The binder, a nanobody, covered an exposed loop of the target together with the neighboring strands and one face of a helix, a surface that mixed acidic and hydrophobic side chains. The target was a DUF6894 domain-containing protein from Devosia.

Target sequence: MPRYFFHVVNGEFLPDAEGMEIDALDRVKAEAIRVAGEMIRDQGFKLWQTGRYDMYVVDEQNRTQLKLSFEAEDLTGELSGEPDTAMKGTG

Starting nanobody: QLQLVESGGGLVQAGGSLRLSCTASGSIKVAGWFRQGPGKEREFVASIGPSSGLTYYVDSVKGRFTISRDNAKNTLYLQMNSLKSEDTAVYYCAAAARNPARVYSHWGKGTRVTVSS

Co-folded model of the target and the binder:
């Protein structure tokens, strides 16, 4: 069964030295989302301090298969604070 | 709860060697070493896995530092060779939780390493 490693960079490098055996790419993507969400939630304000969370999903041949990224930007104090109309229009 | 105690820090001349140890109160799965230099943020140094035997190193220490473990003693090691002044830091042992979230949830109090020229 293929093994995937979920390496994270969020102000510091947090390599996955264990990995997980997963036999379907859709399940790899689901696991990536689950792990990233749990880490971001558990690390509190860290994403606001670093501004960026990157997860690199790597196979047994050390090839990056997926990248999942989150960005946080604090716009308090910017002269242009207009909301993103694309977000409001998706309903 | 899992407790981690580092030892082996000290003063060493540039080019010298030092071996750090971290003894755990129970079994460790994924474990690693982190360091914090003067006026710097904590950084990853090395990690070692339980079942895969995989190791990872920050680029600045590759070829000079070796992480290893002795599971019978619940002990993690960091062999540091060819030490440089930029390796001066407090070194922390850390263990990741069972959860694949890869959050290092257990930390030692650190051991100080000073590299003099």
């Amino acid at each position: 069964m293929p093994r995937y490693f979920f390496h994270v960079v969020n102000g510091e490098f947090l390599p996955d030295a264990e990995g997980m055996e997963i036999d379907a790419l859709d399940r790899v993507k689901a696991e990536a989302i689950r792990v990233a969400g749990e880490m971001i939630r558990d690390q509190g304000f860290k994403l606001w301090q670093t501004g960026r969370y990157d997860m690199y999903v790597v196979d047994e041949q050390n090839r990056t298969q997926l990248k999942l990224s989150f960005e946080a930007e604090d716009l308090t104090g910017e002269l242009s604070g207009e909301p993103d109309t694309a977000m409001k229009g998706t309903g | 709860q899992l407790q981690l105690v580092e030892s082996g820090g000290g003063l060493v001349q540039a080019g010298g060697s030092l071996r750090l140890s971290c003894t755990a109160s129970g079994s460790i799965k994924v474990a690693g070493w982190f360091r914090q230099g003067p006026g710097k943020e904590r950084e990853f140094v090395a990690s070692i896995g339980p079942s895969s035997g995989l190791t990872y190193y920050v680029d600045s220490v590759k070829g000079r530092f070796t992480i290893s473990r002795d599971n019978a003693k619940n002990t993690l090691y960091l062999q540091m060779n060819s030490l440089k002044s930029e390796d001066t830091a407090v070194y922390y042992c850390a263990a990741a939780a069972r959860n694949p979230a890869r959050v290092y949830s257990h930390w030692g109090k650190g051991t100080r390493v000073t590299v003099s020229s």

All structures and effects on binding were computed, not measured. Numbering ran sequentially along each chain, without an antibody scheme. Each mutant was made from, and compared with, the working design, meaning the best one up to that point.

## Mutant 1: S52M

With S52M, predicted binding deteriorated relative to the starting design. Serine had hydrogen-bonded to the backbone of target A17, which methionine's side chain could not do. The mutant had no reliable pose, so the cause stayed uncertain.

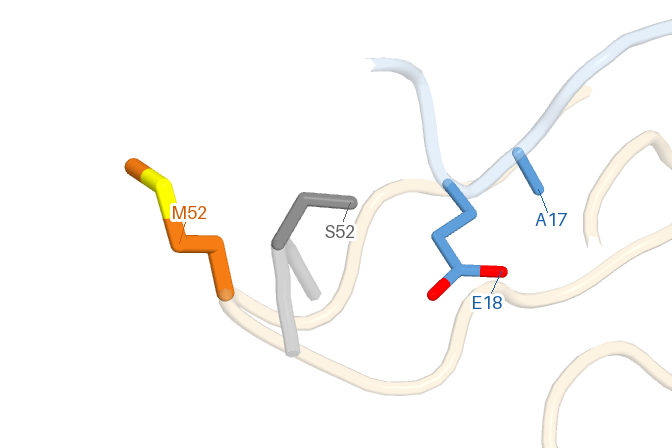
S52M laid onto the earlier pose near target A17 and E18, with the old side chain gray, the new one orange and target residues blue. Throughout, dashed lines are the polar contacts of just the one model drawn; only those that persist from model to model count as bonds in the text.

## Mutant 2: V30Y and S47Y

Taken together, V30Y and S47Y were predicted to make binding far less tight. Binder V30 had rested against target A17 and E18, while S47 grazed target P15 and A17. The complex could not be modelled with confidence, perhaps because the rings crowded this loop.

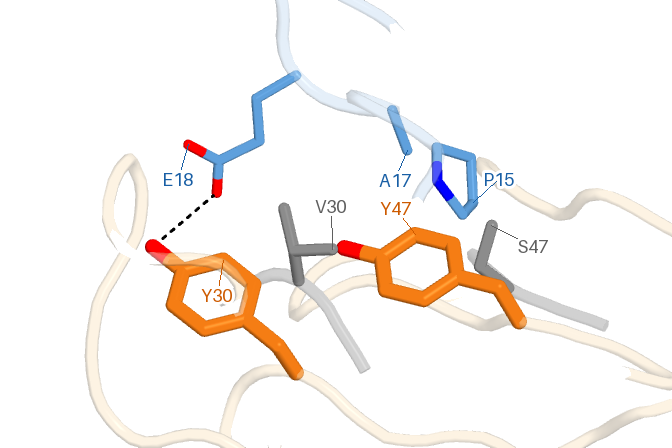
V30Y and S47Y beside target P15, A17 and E18.

## Mutant 3: V30I and Y56D

This mutant paired V30I with Y56D, and its computed binding was far weaker than the working design's. No dependable pose emerged. Aspartate replaced a ring that had lain against target H7, P15 and A17, a plausible cost, though the added bulk at binder position 30 may also have mattered.

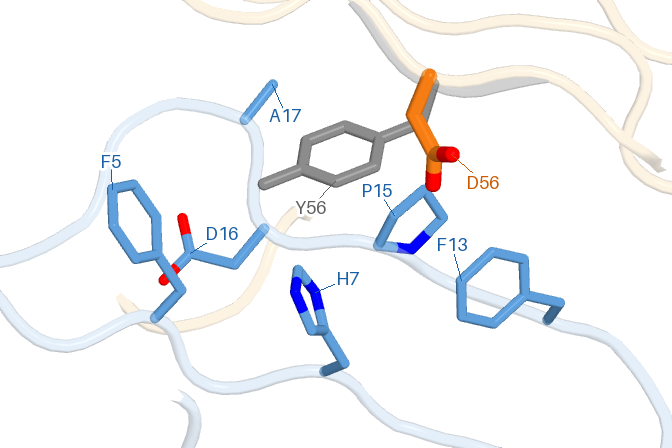
Y56D laid onto the earlier pose, near target H7, P15 and A17.

## Mutant 4: L54R and N99S

The L54R and N99S swaps boosted predicted affinity, and both were kept. Arginine preserved leucine's packing against target F5 and reached the backbone of target E60 with a hydrogen bond. Binder position 99 went from brushing target R34 to brushing V35. The pose also shifted, bonding binder S51 to target E18, so neither swap could take sole credit.

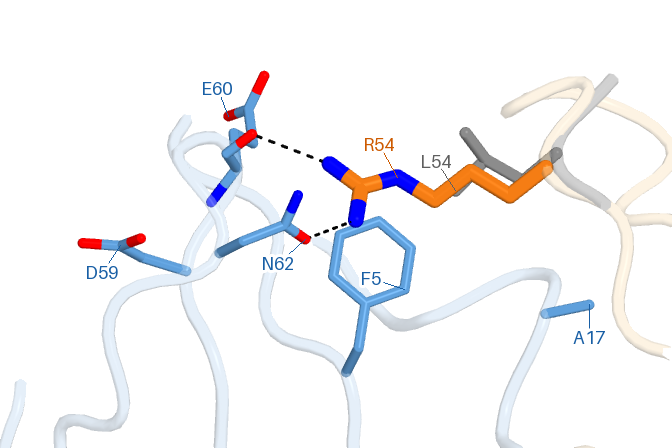
L54R among target F5, A17, D59, E60 and N62.

## Mutant 5: V30N and S52R

With V30N and S52R, modelled binding improved, and both entered the working design. Binder V30 had by now lost steady contact, whereas asparagine hydrogen-bonded to the backbone of target P15 and A17. Arginine gave up serine's contacts with target F5, A17 and E18. An amide suited to exposed backbone was the likelier benefit, but the swaps came together and the pose moved again.

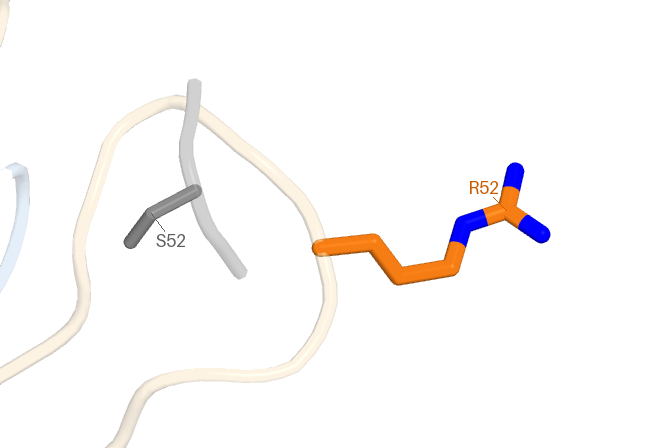
S52R with the old binder laid onto the new pose and no target residue near enough to draw.

## Mutant 6: V103Y

Taken alone, V103Y was expected to tighten binding, and it was carried forward. Valine had packed only against target M39. Tyrosine kept that contact, added target V8 and V35, and hydrogen-bonded to the backbone of F6. The larger side chain appeared to fill the hydrophobic patch between strand and helix better.

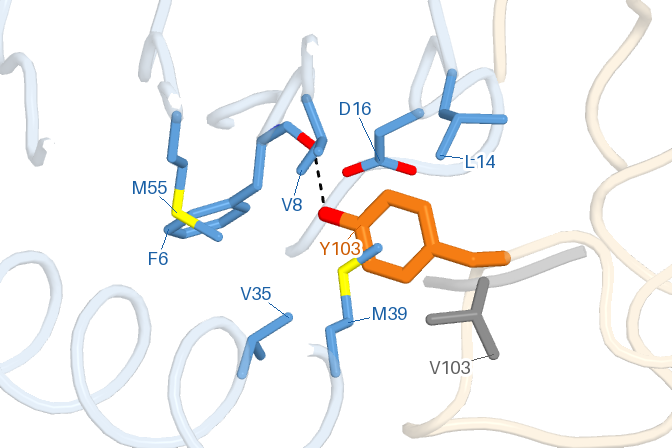
V103Y with target F6, V8, V35 and M39.

## Mutant 7: Y56V and R102Y

Here Y56V was combined with R102Y, and predicted binding was weaker. Valine still met target P15 but lost tyrosine's hydrogen bond to H7 and its packing against H7 and A17. Binder R102 had formed salt bridges with target D16 and E31, while tyrosine found no lasting partner. Either swap could have contributed.

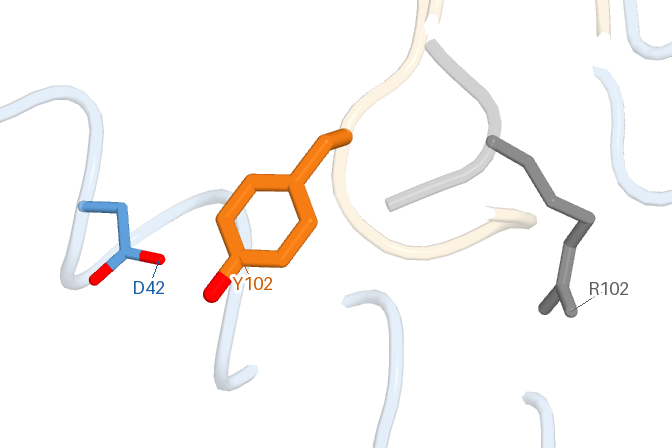
R102Y near target D42, with the old binder laid onto the new pose.

## Mutant 8: N30Y

The N30Y swap severely compromised predicted affinity. It removed the amide that held the backbone of target P15 and A17, and no trustworthy pose remained. As in mutant 2, a ring here was probably too bulky to sit against the loop.

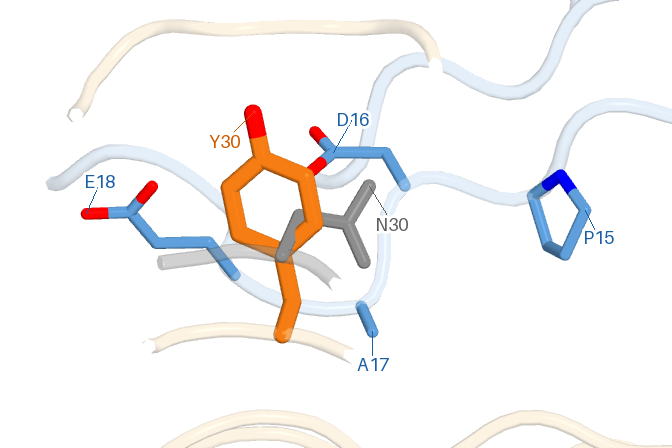
N30Y beside target P15, D16, A17 and E18.

## Mutant 9: S47Y

With S47Y, computed binding deteriorated sharply. Serine had only skimmed target P15 and A17, yet the tyrosine mutant could not be placed reliably. That light contact probably marked a tight space with no room for a ring.

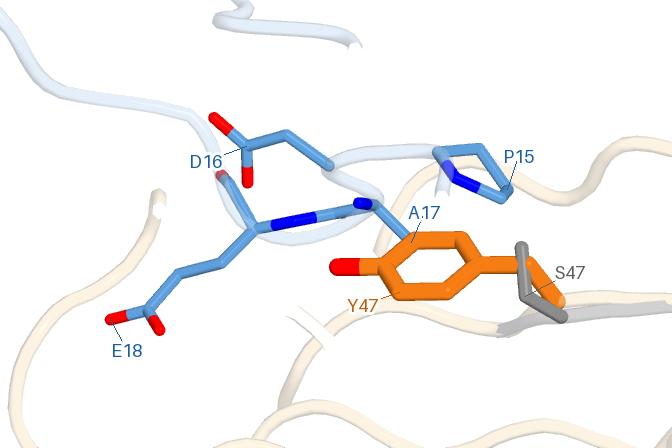
S47Y laid onto the earlier pose, next to target P15 through E18.

## Mutant 10: R102G

On its own, R102G was expected to leave binding about as tight, and the working design stood. Glycine lost the salt bridges to target D16 and E31 and made only glancing contacts. Arginine had also sat near the positive target R34, so repulsion may have offset its salt bridges.

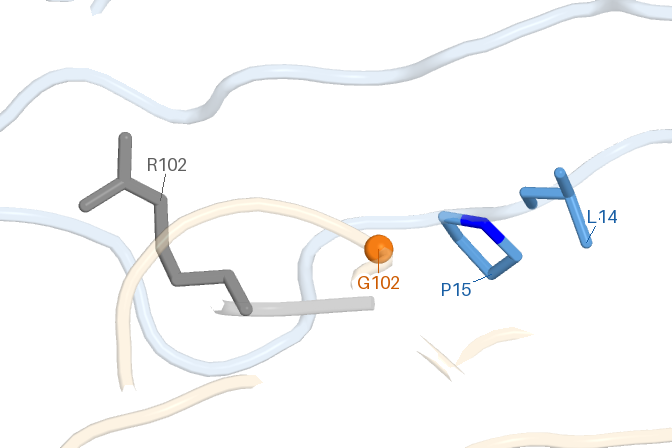
R102G near target L14 and P15, with the old binder laid onto the new pose.

## Mutant 11: R102P

For R102P, modelled binding was stronger than the working design's, and the swap was adopted. In place of arginine's mixed charge interactions, proline nestled against target F6, V8, D16, V35 and M39. A compact nonpolar ring seemed to suit this largely hydrophobic patch. Binder R98 also gained a salt bridge to target E38.

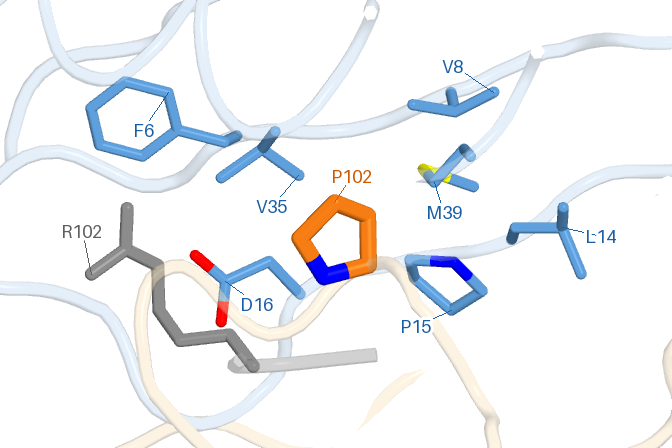
R102P among target F6, V8, D16, V35 and M39, with the old binder laid onto the new pose.

## Mutant 12: G49A and P100E

The G49A and P100E swaps greatly reduced predicted affinity. Glutamate gained a salt bridge with target R34 and still touched M20, but lost proline's packing against F6, E31 and V35. Alanine pressed on target A17 and E18, which glycine had hardly met. Lost packing and crowding were both plausible causes.

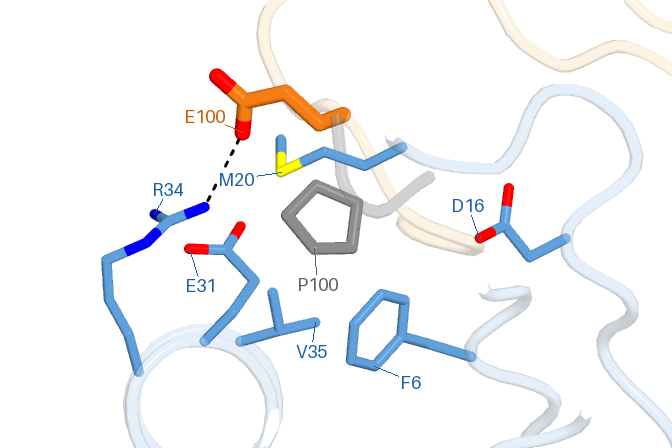
P100E with target F6, M20, E31, R34 and V35.

## Mutant 13: G49S

With G49S, predicted binding fell steeply. Like alanine, serine leaned on target A17 and E18. Binder N30 and R54 lost hydrogen bonds to the backbone of target P15 and A17, respectively, suggesting that even a small side chain disturbed the fit against the loop.

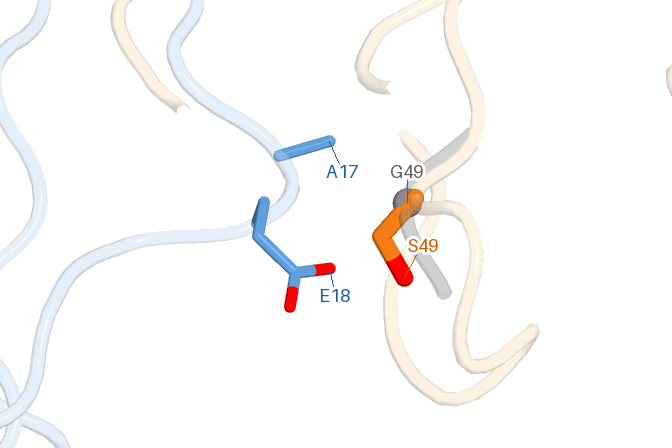
G49S beside target A17 and E18.

## Mutant 14: P50W

By itself, P50W was predicted to bind the target more tightly, and it joined the working design. Proline's packing against target E18 gave way to a hydrogen bond from the binder's backbone, and binder S51 regained its bonds to the same glutamate. The gain may have owed more to the backbone NH, which proline lacks, than to tryptophan's ring.

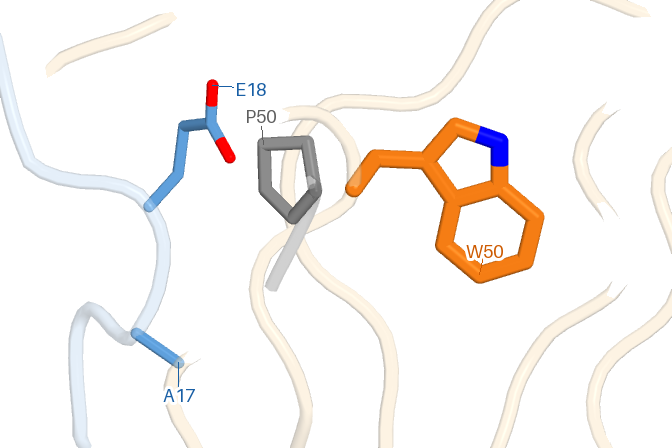
P50W next to target A17 and E18.

## Mutant 15: R98P

The swap here was R98P, and computed binding was far weaker. The salt bridge to target E38 vanished, and proline made no stable contact. Binder S99 and P100 also lost packing against target M20 and F6, respectively, so proline may have distorted the binder's loop.

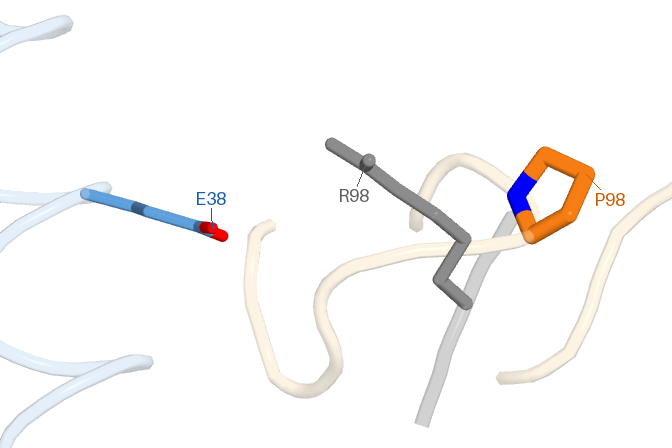
R98P with target E38.

## Mutant 16: R54N

The R54N swap roughly spared predicted affinity and was not kept. Asparagine only brushed target F5 and A17, giving up arginine's packing against F5 and its bond to the E60 backbone. Those contacts seemed dispensable in this design.

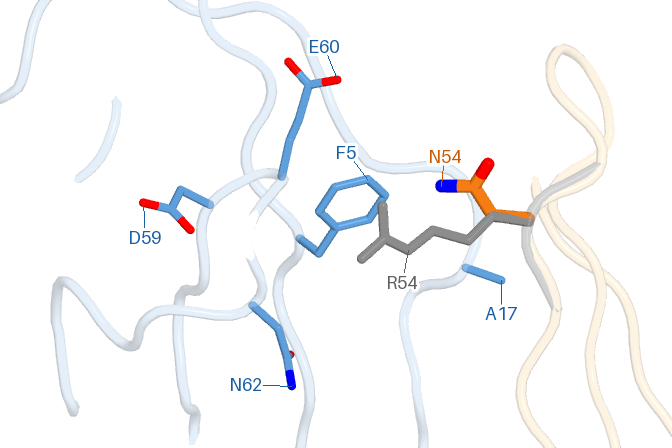
R54N among target F5, A17, D59, E60 and N62.

## Mutant 17: S51H

With S51H, modelled binding stayed about the same, and serine was retained. Histidine preserved both the backbone and side-chain hydrogen bonds to target E18, and its extra packing there brought no evident gain.

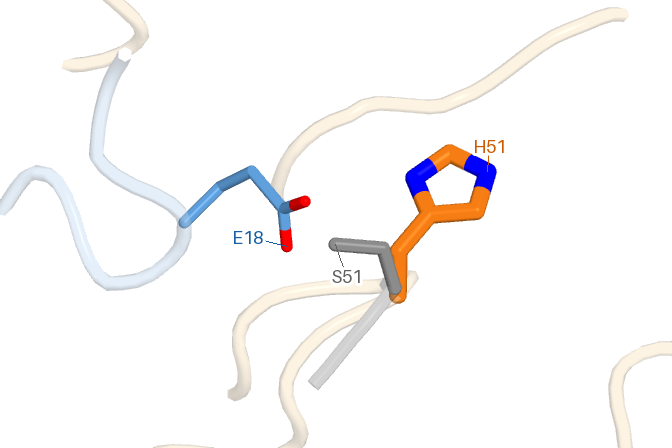
S51H beside target E18.

## The best design

The best design was mutant 14, carrying V30N, P50W, S52R, L54R, N99S, R102P and V103Y. Its predicted binding was far better than the start's, and its interface was modelled with confidence.

Final sequence: QLQLVESGGGLVQAGGSLRLSCTASGSIKNAGWFRQGPGKEREFVASIGWSRGRTYYVDSVKGRFTISRDNAKNTLYLQMNSLKSEDTAVYYCAAAARSPAPYYSHWGKGTRVTVSS

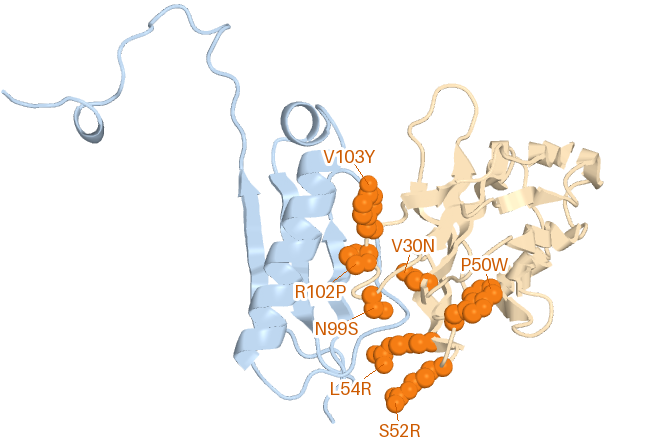
The final complex, with the target pale blue, the binder pale orange and side chains that differ from the start as orange spheres.

## What the predictions favored

Along the target's loop from P15 to E18, the predictions favored a close fit and hydrogen bonds: asparagine at binder position 30, an available backbone NH at 50, and serine or histidine at 51. Binder Y56 lay against target H7, P15 and A17, and both mutants lacking it fared worse, though each carried another swap. Binder F34, F44 and Y104 covered target F13 to P15 but were never varied.

At the target's hydrophobic patch around F6, V8, V35 and M39, the predictions favored ring side chains, with proline at binder position 102 and tyrosine at 103, whose hydrogen bond finally went to target D42. Proline at 100 probably helped too. Arginine at 98, paired with target E38, was much preferred to proline, whereas arginines at 54 and 102 were replaceable.

The changes to avoid, by these predictions, were bulky rings at binder positions 30 and 47, even a small side chain at 49, proline at 98 and methionine at 52.